Nanobody mutants against the chaperone modulatory protein CbpM

The target is the chaperone modulatory protein CbpM from Rhodospirillales.

Target sequence: MITIDLLVAQLSGLRRQDLDRWISNAWVRPDGNAGTYVFREIDVARVRLIQELRDEMRINEEALPVVLSLLDQLYDQRRRMRELSAALQRVAPDELRLNLARHLARQD

Starting nanobody sequence: QVQLVESGGGLVQAGGSLRLSCAASGFGLLILRMGWYRQAPGKQRELVAAIFLNGNIKYADFVEGRFTISRGNAKNTVYLQMNSLSVEDTAVYYCATSSLDEDPPYGKYWGQGTQVTVSS

The predicted pose of the binder on its target:
């Protein structure tokens, strides 16, 4: 976990005013309140993602919340798919798993 | 778990060319950026070239048109065509990605590196 001041010092090109705005917009959600924010690894990864989208891919500020929302929804669906796959590995017979894999590959 | 497989490194004479390739794989993999970094002995790792999901491309200044990054037709593959190589290009070249494939939903991943040695 790191403080907001340390995070700004560690991440090249990160300005405090931009980070404050991102927190205000709930694009990143660290623990604590203004003056006491603490960033976990997941929060630091989120800040790096926003930097890449804005600074490297040149997505404007008005589009960022749309992109972040779509990415969050995509990740949620991928997580649910991984959970389903793991459940099938634990409980489904081998023949059923093989048949499902062949069926899914054919539709693509 | 993102896996990166690099190839194409080796020994080449100055003025020569090499083509590096990198293939990324992993369950449910979505790559935001793939690229190449290099590290010479005693120096910090530095960006060489990157290609982003939206097609943007970035080159380090020292590339000066000598290298070309491109995306392959095959899934999640990137190439680095290196022409007009000089001794100063000798380094370990690393493939790197930014991807959305785990919890947390964003990570940066590195390959094992491939040695490029340019002899005069």
């Amino acid at each position: 976990m790191i403080t907001i001041d340390l995070l700004v010092a560690q991440l090249s090109g990160l300005r405090r005013q931009d980070l404050d705005r991102w927190i205000s917009n709930a694009w990143v959600r660290p623990d604590g309140n203004a003056g006491t924010y603490v960033f976990r690894e997941i929060d630091v990864a989120r800040v790096r993602l926003i930097q890449e989208l804005r600074d490297e891919m040149r997505i404007n500020e008005e589009a960022l919340p749309v992109v972040l929302s779509l990415l969050d929804q995509l990740y949620d669906q991928r997580r649910r798919m991984r959970e389903l796959s793991a459940a099938l590995q634990r409980v489904a017979p081998d023949e059923l798993r093989l048949n499902l894999a062949r069926h899914l590959a054919r539709q693509d | 778990q993102v896996q990166l497989v690099e190839s194409g490194g080796g020994l080449v004479q100055a003025g020569g060319s090499l083509r590096l390739s990198c293939a990324a794989s992993g369950f449910g993999l979505l790559i935001l950026r793939m690229g190449w970094y290099r590290q010479a002995p005693g120096k910090q790792r530095e960006l060489v070239a990157a290609i982003f999901l939206n097609g943007n491309i970035k080159y380090a200044d020292f590339v000066e048109g000598r290298f070309t990054i491109s995306r392959g037709n095959a899934k999640n593959t990137v190439y680095l065509q290196m022409n007009s190589l000089s001794v100063e290009d000798t380094a370990v070249y690393y493939c790197a990605t930014s991807s959305l494939d785990e919890d947390p939903p964003y990570g940066k991943y590195w390959g094992q590196g491939t040695q490029v040695t340019v002899s005069s």

Every structure and binding outcome described here is a computational prediction, not a measurement.

1. The first mutant applies N56I + P105V to the starting nanobody, the initial template. N56 in CDR2 grazes target E56, M57 and R58, while P105 in CDR3 rests against target I42 and Y75. The pair is predicted to be beneficial and becomes the template. I56 packs against target M57 and R58, V105 only brushes target A45, and binder P104 takes over the contact with target Y75. Binder S98 loses its hydrogen bond to target E52. Better nonpolar packing around M57 may explain the gain, but neither mutation is tested alone.

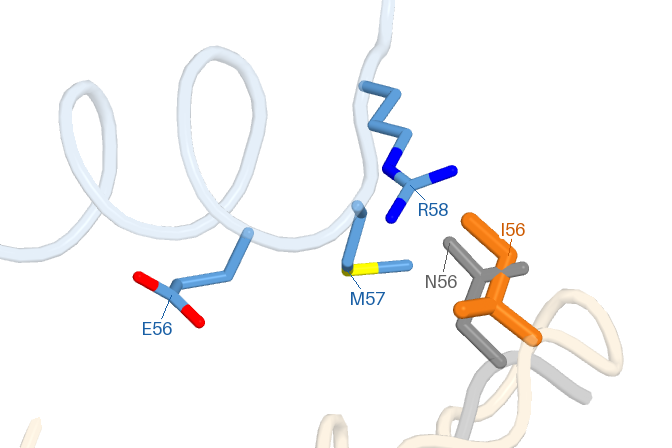
N56I beside target E56, M57 and R58, with the old side chain in gray, the new one in orange and target residues in blue. Only one of the repeated predictions is pictured each time, with dashes for its possible hydrogen bonds; a bond that most other predictions lack is treated as absent in the text.

2. N54D alters a CDR2 asparagine that lies against target M57 and hydrogen-bonds to its backbone. The predicted effect is strongly negative, and the template stays. D54 has no stable contact, and binder I56 comes away from target M57 and R58. The likely cause is that aspartate cannot donate a hydrogen bond to a backbone carbonyl, as an amide can.

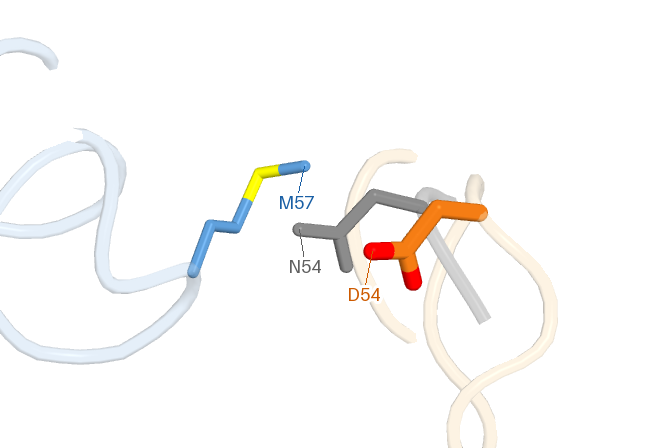
N54D shown with target M57.

3. K108E reverses the charge of a CDR3 lysine that has no lasting contact with the target. The modelled interaction gets stronger, so E108 joins the template. It forms a salt bridge with target R48, and the hydrogen bond from binder S98 to target E52 returns. An acid probably suits this spot because it complements the arginine that a lysine would repel.

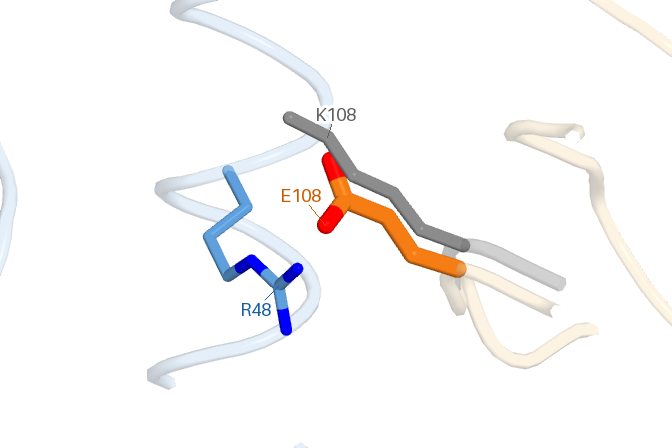
K108E shown with target R48.

4. E102Q removes the charge from a CDR3 residue whose backbone hydrogen-bonds to target R82. The mutation is predicted to be neutral and is not kept. Q102 makes the same bond, which presumably has no need of a charged side chain.

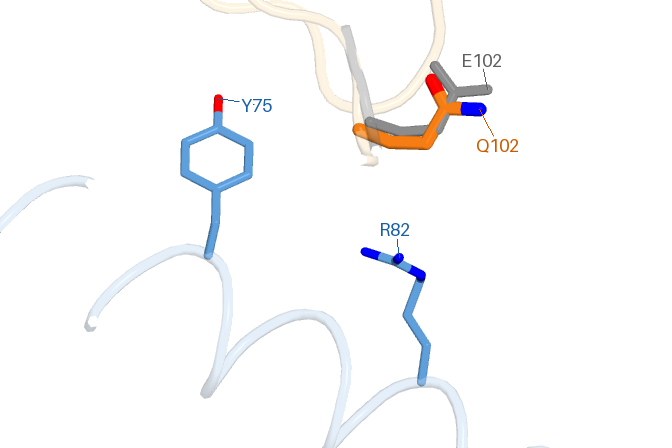
E102Q with target Y75 and R82.

5. N54H + Y106L changes two loops. N54 holds target M57 by packing and a hydrogen bond, while Y106 in CDR3 lies across target A45, R48, L49 and E52 and hydrogen-bonds to E52. By the model, this mutant is much less likely to bind, and it is dropped. H54 preserves both contacts, whereas L106 reaches only R48. Target M57 also trades binder I56 for L32 as a packing partner. Losing the tyrosine's broad ring and hydroxyl is the likelier cause, though the two mutations are not separated.

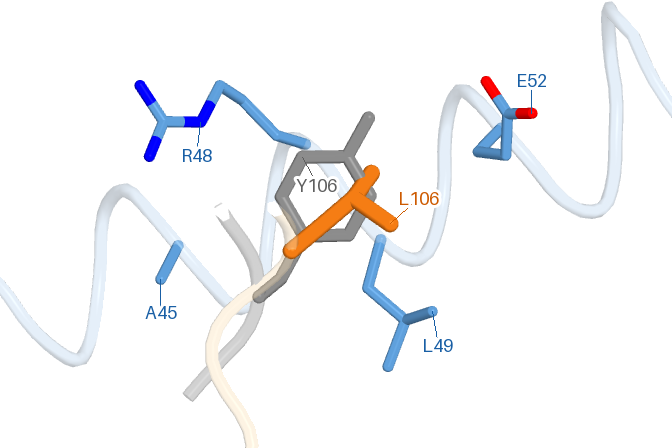
Y106L with target A45, R48, L49 and E52.

6. I56N + E102P replaces the isoleucine lying on target M57 and R58 and the glutamate whose backbone bonds to target R82. The pair is predicted to destabilize the complex greatly, leaving the template unchanged. N56 hydrogen-bonds to the backbone of target E56, and P102 leans on target R78. Binder D103 gains a salt bridge to R82, and V105 replaces P104 against target Y75. Lost packing in CDR2, a proline constraining CDR3, or both could be responsible.

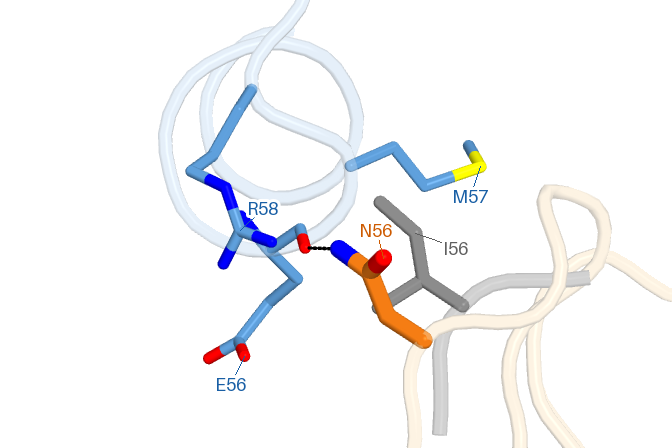
I56N with target E56, M57 and R58.

7. G28D adds a side chain to a CDR1 glycine whose backbone hydrogen-bonds to target R78. The modelled interaction is essentially unchanged, and glycine stays. D28 retains the bond and adds a salt bridge to R78, perhaps only enough to repay the cost of stripping water from the two charges.

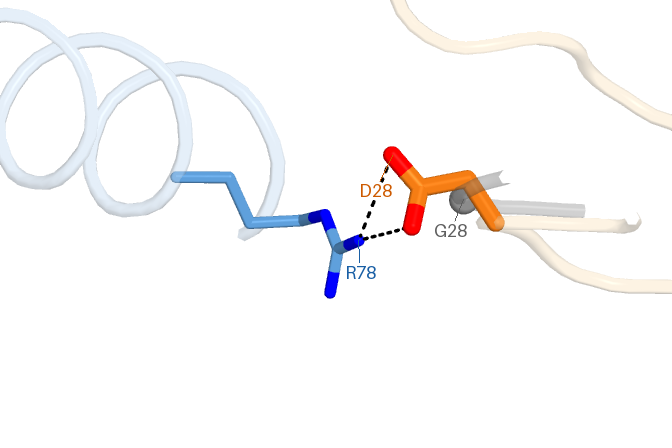
G28D shown with target R78.

8. L30W enlarges a CDR1 leucine that skims target L71 and Y75. The predicted effect is negligible, so the template keeps L30. The tryptophan does settle against target L71 and L74, and the contacts do not explain why this brings no gain.

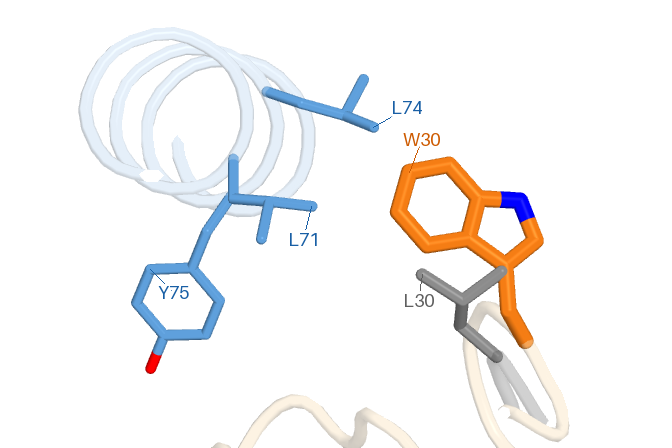
L30W with target L71, L74 and Y75.

9. F52M + L100R changes two hydrophobic residues. F52 in CDR2 sits against target E52, E56 and M57, and L100 in CDR3 against target L49, L71 and Y75. The mutant is predicted to be highly deleterious and is discarded. The model cannot place it reliably, so its contacts are unknown. A charged arginine among target leucines is a plausible cause, as is the loss of the aromatic ring.

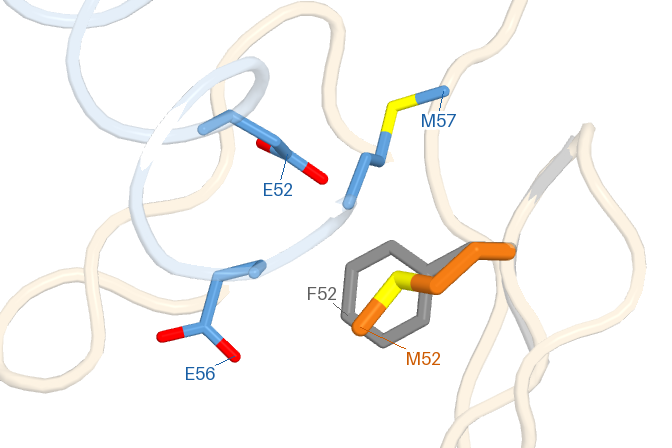
F52M with target E52, E56 and M57, the mutant superimposed on the template's pose.

10. L32Y + V105T alters two light contacts: L32 in CDR1 with target L49, E52 and M57, and V105 with target A45. The modelled interaction gets much weaker, and neither mutation is kept. Y32 packs more fully on the same three residues, and T105 lies against target A45 and R46. These added contacts do not account for the result.

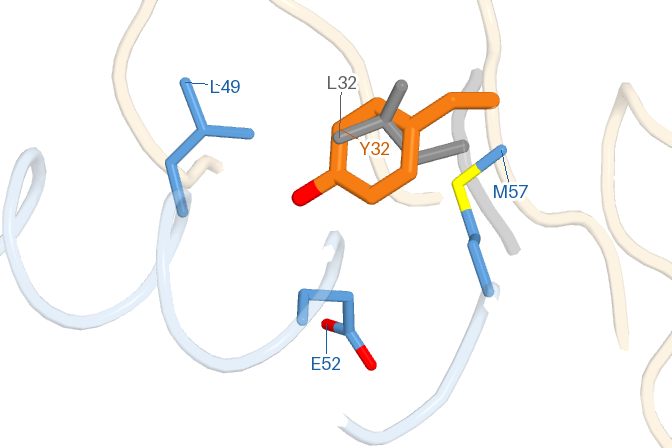
L32Y with target L49, E52 and M57.

11. E102D shortens the acidic residue whose backbone bonds to target R82. By the model, the mutant is about as likely to bind as the template, which is retained. D102 keeps that bond and gains a salt bridge to target R78. Together with E102Q, this suggests that the backbone matters more here than the choice of polar side chain.

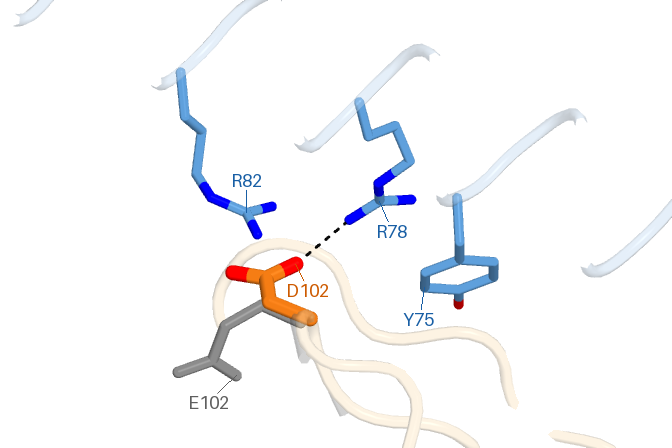
E102D with target Y75, R78 and R82.

12. P104V replaces a CDR3 proline resting on target Y75. It is predicted to stabilize the complex and enters the template. V104 reaches target L71 and L74 as well as Y75. Nearby, the backbone bond of binder E102 moves from target R82 to R78, binder D103 forms a salt bridge with R82, and binder L100 leaves Y75. Valine probably covers this hydrophobic patch better, and removing the proline ring may let the loop adjust.

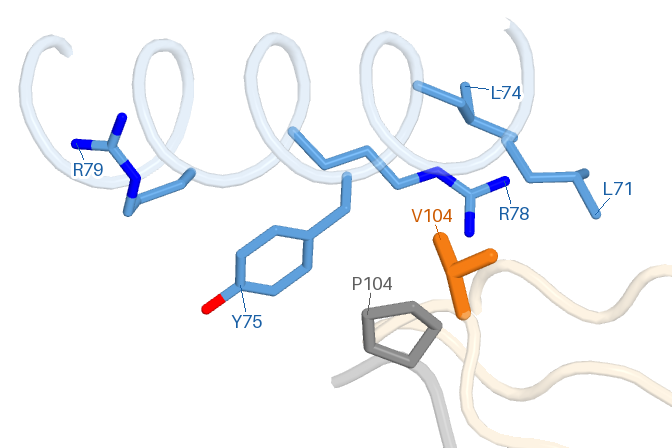
P104V with target L71, L74, Y75, R78 and R79.

13. D103I + Y106M changes two CDR3 residues. D103 touches target Y75 and pairs with target R82, while Y106 spans target A45, R48, L49 and E52. The predicted effect is large and negative, so the template stands. The pose shifts: I103 meets target I42, and M106 lies on L49 and E52 with a backbone-to-backbone hydrogen bond to A45. Binder S98, E102 and V104 lose their contacts with target E52, R78 and L74, respectively. Removing either the salt bridge or the tyrosine could have unseated the loop.

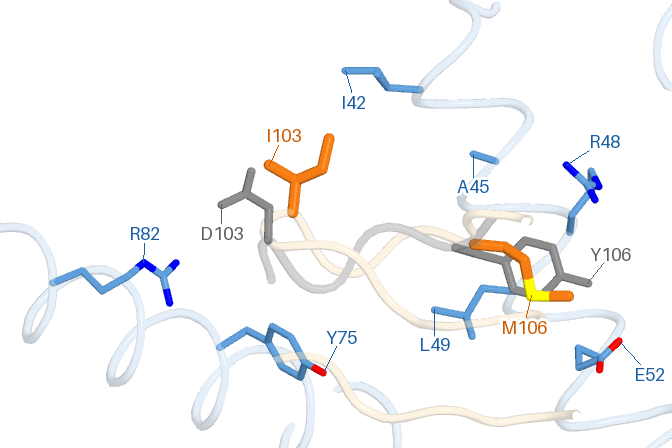
D103I + Y106M with target I42, A45, R48, L49, E52, Y75 and R82.

14. L32K + I56L replaces the leucine that grazes target L49, E52 and M57 and the isoleucine against target M57 and R58. This mutant is far less likely to bind, by the model, and is set aside. No trustworthy pose emerges, so new contacts cannot be read. Position 32 may tolerate larger, more polar residues poorly, which would fit mutant 10, but an effect of L56 cannot be excluded.

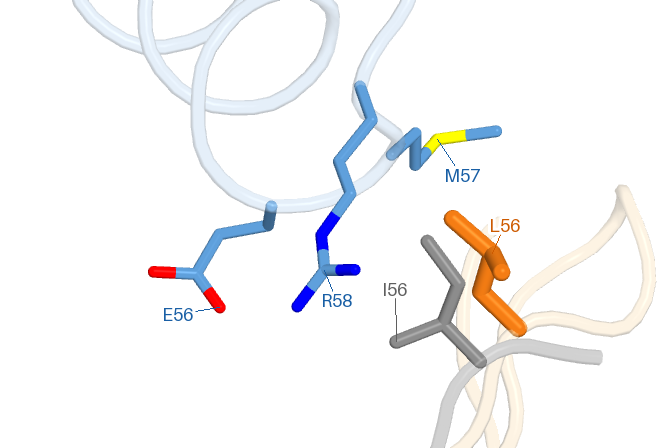
I56L with target E56, M57 and R58.

15. K58N replaces a CDR2 lysine that forms a salt bridge with target E56. The mutation is predicted to be neutral, and lysine is retained. N58 makes only glancing contact with E56, suggesting that the bridge contributes little overall.

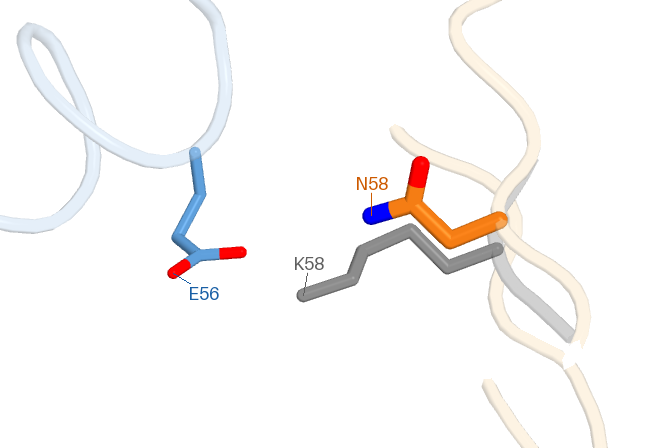
K58N shown with target E56.

16. G28N puts an amide on the glycine whose backbone bonds to target R78. The modelled interaction stays about as strong, and the template is unchanged. N28 has no persistent contact, while binder L29 and E108 gain packing on target L74 and R48, respectively. Either these offset the lost bond, or that bond may be worth little.

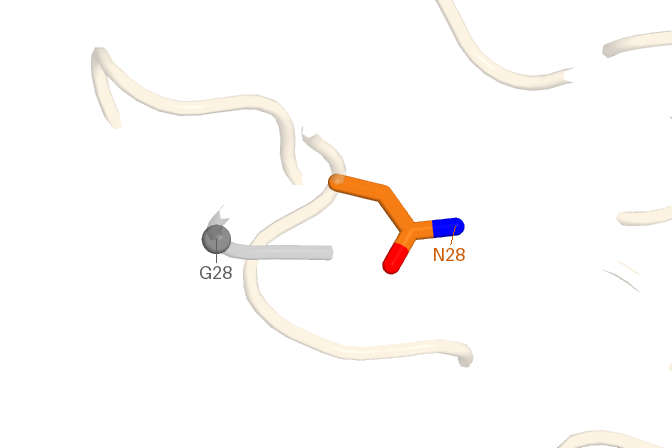
G28N with the template superimposed on the mutant's pose, and no target residue near enough to be drawn.

The best design overall is mutant 12, which carries N56I + P104V + P105V + K108E. By the model, it is far more likely to bind than the starting nanobody, and its interface is predicted with confidence.

Final sequence: QVQLVESGGGLVQAGGSLRLSCAASGFGLLILRMGWYRQAPGKQRELVAAIFLNGIIKYADFVEGRFTISRGNAKNTVYLQMNSLSVEDTAVYYCATSSLDEDVVYGEYWGQGTQVTVSS

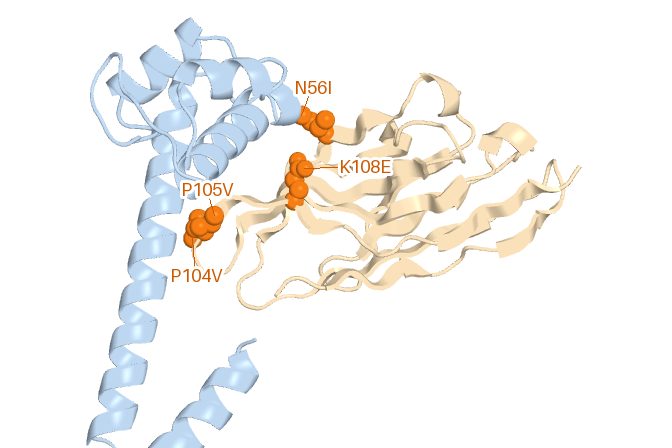
The whole final complex, with the target in pale blue, the binder in pale orange and side chains that differ from the start as orange spheres.

The predictions favor a binder whose CDR3 lays hydrophobic side chains on the helices of CbpM. L100 covers target L49 and L71, V104 covers target L71, L74 and Y75, and Y106 spans target A45, R48, L49 and E52. Polar contacts surround this core: binder E108 pairs with target R48, binder D103 with target R82, and binder R33, S98 and Y106 with target E52. Valine at 104 and glutamate at 108 have the clearest support, since each is predicted to be beneficial as a single mutation.

In CDR2, the predictions favor enclosing target M57 with nonpolar F52 and I56 and a hydrogen-bond donor at 54, where aspartate should be avoided. They also caution against replacing Y106, putting arginine at 100 or proline at 102, and placing tyrosine or lysine at 32. Those warnings all come from double mutants, so the partner mutations, including F52M and D103I, remain suspect too. Extra salt bridges to target R78 and a larger side chain at binder position 30 bring no predicted gain, and binder positions 28 and 58 tolerate the substitutions tried.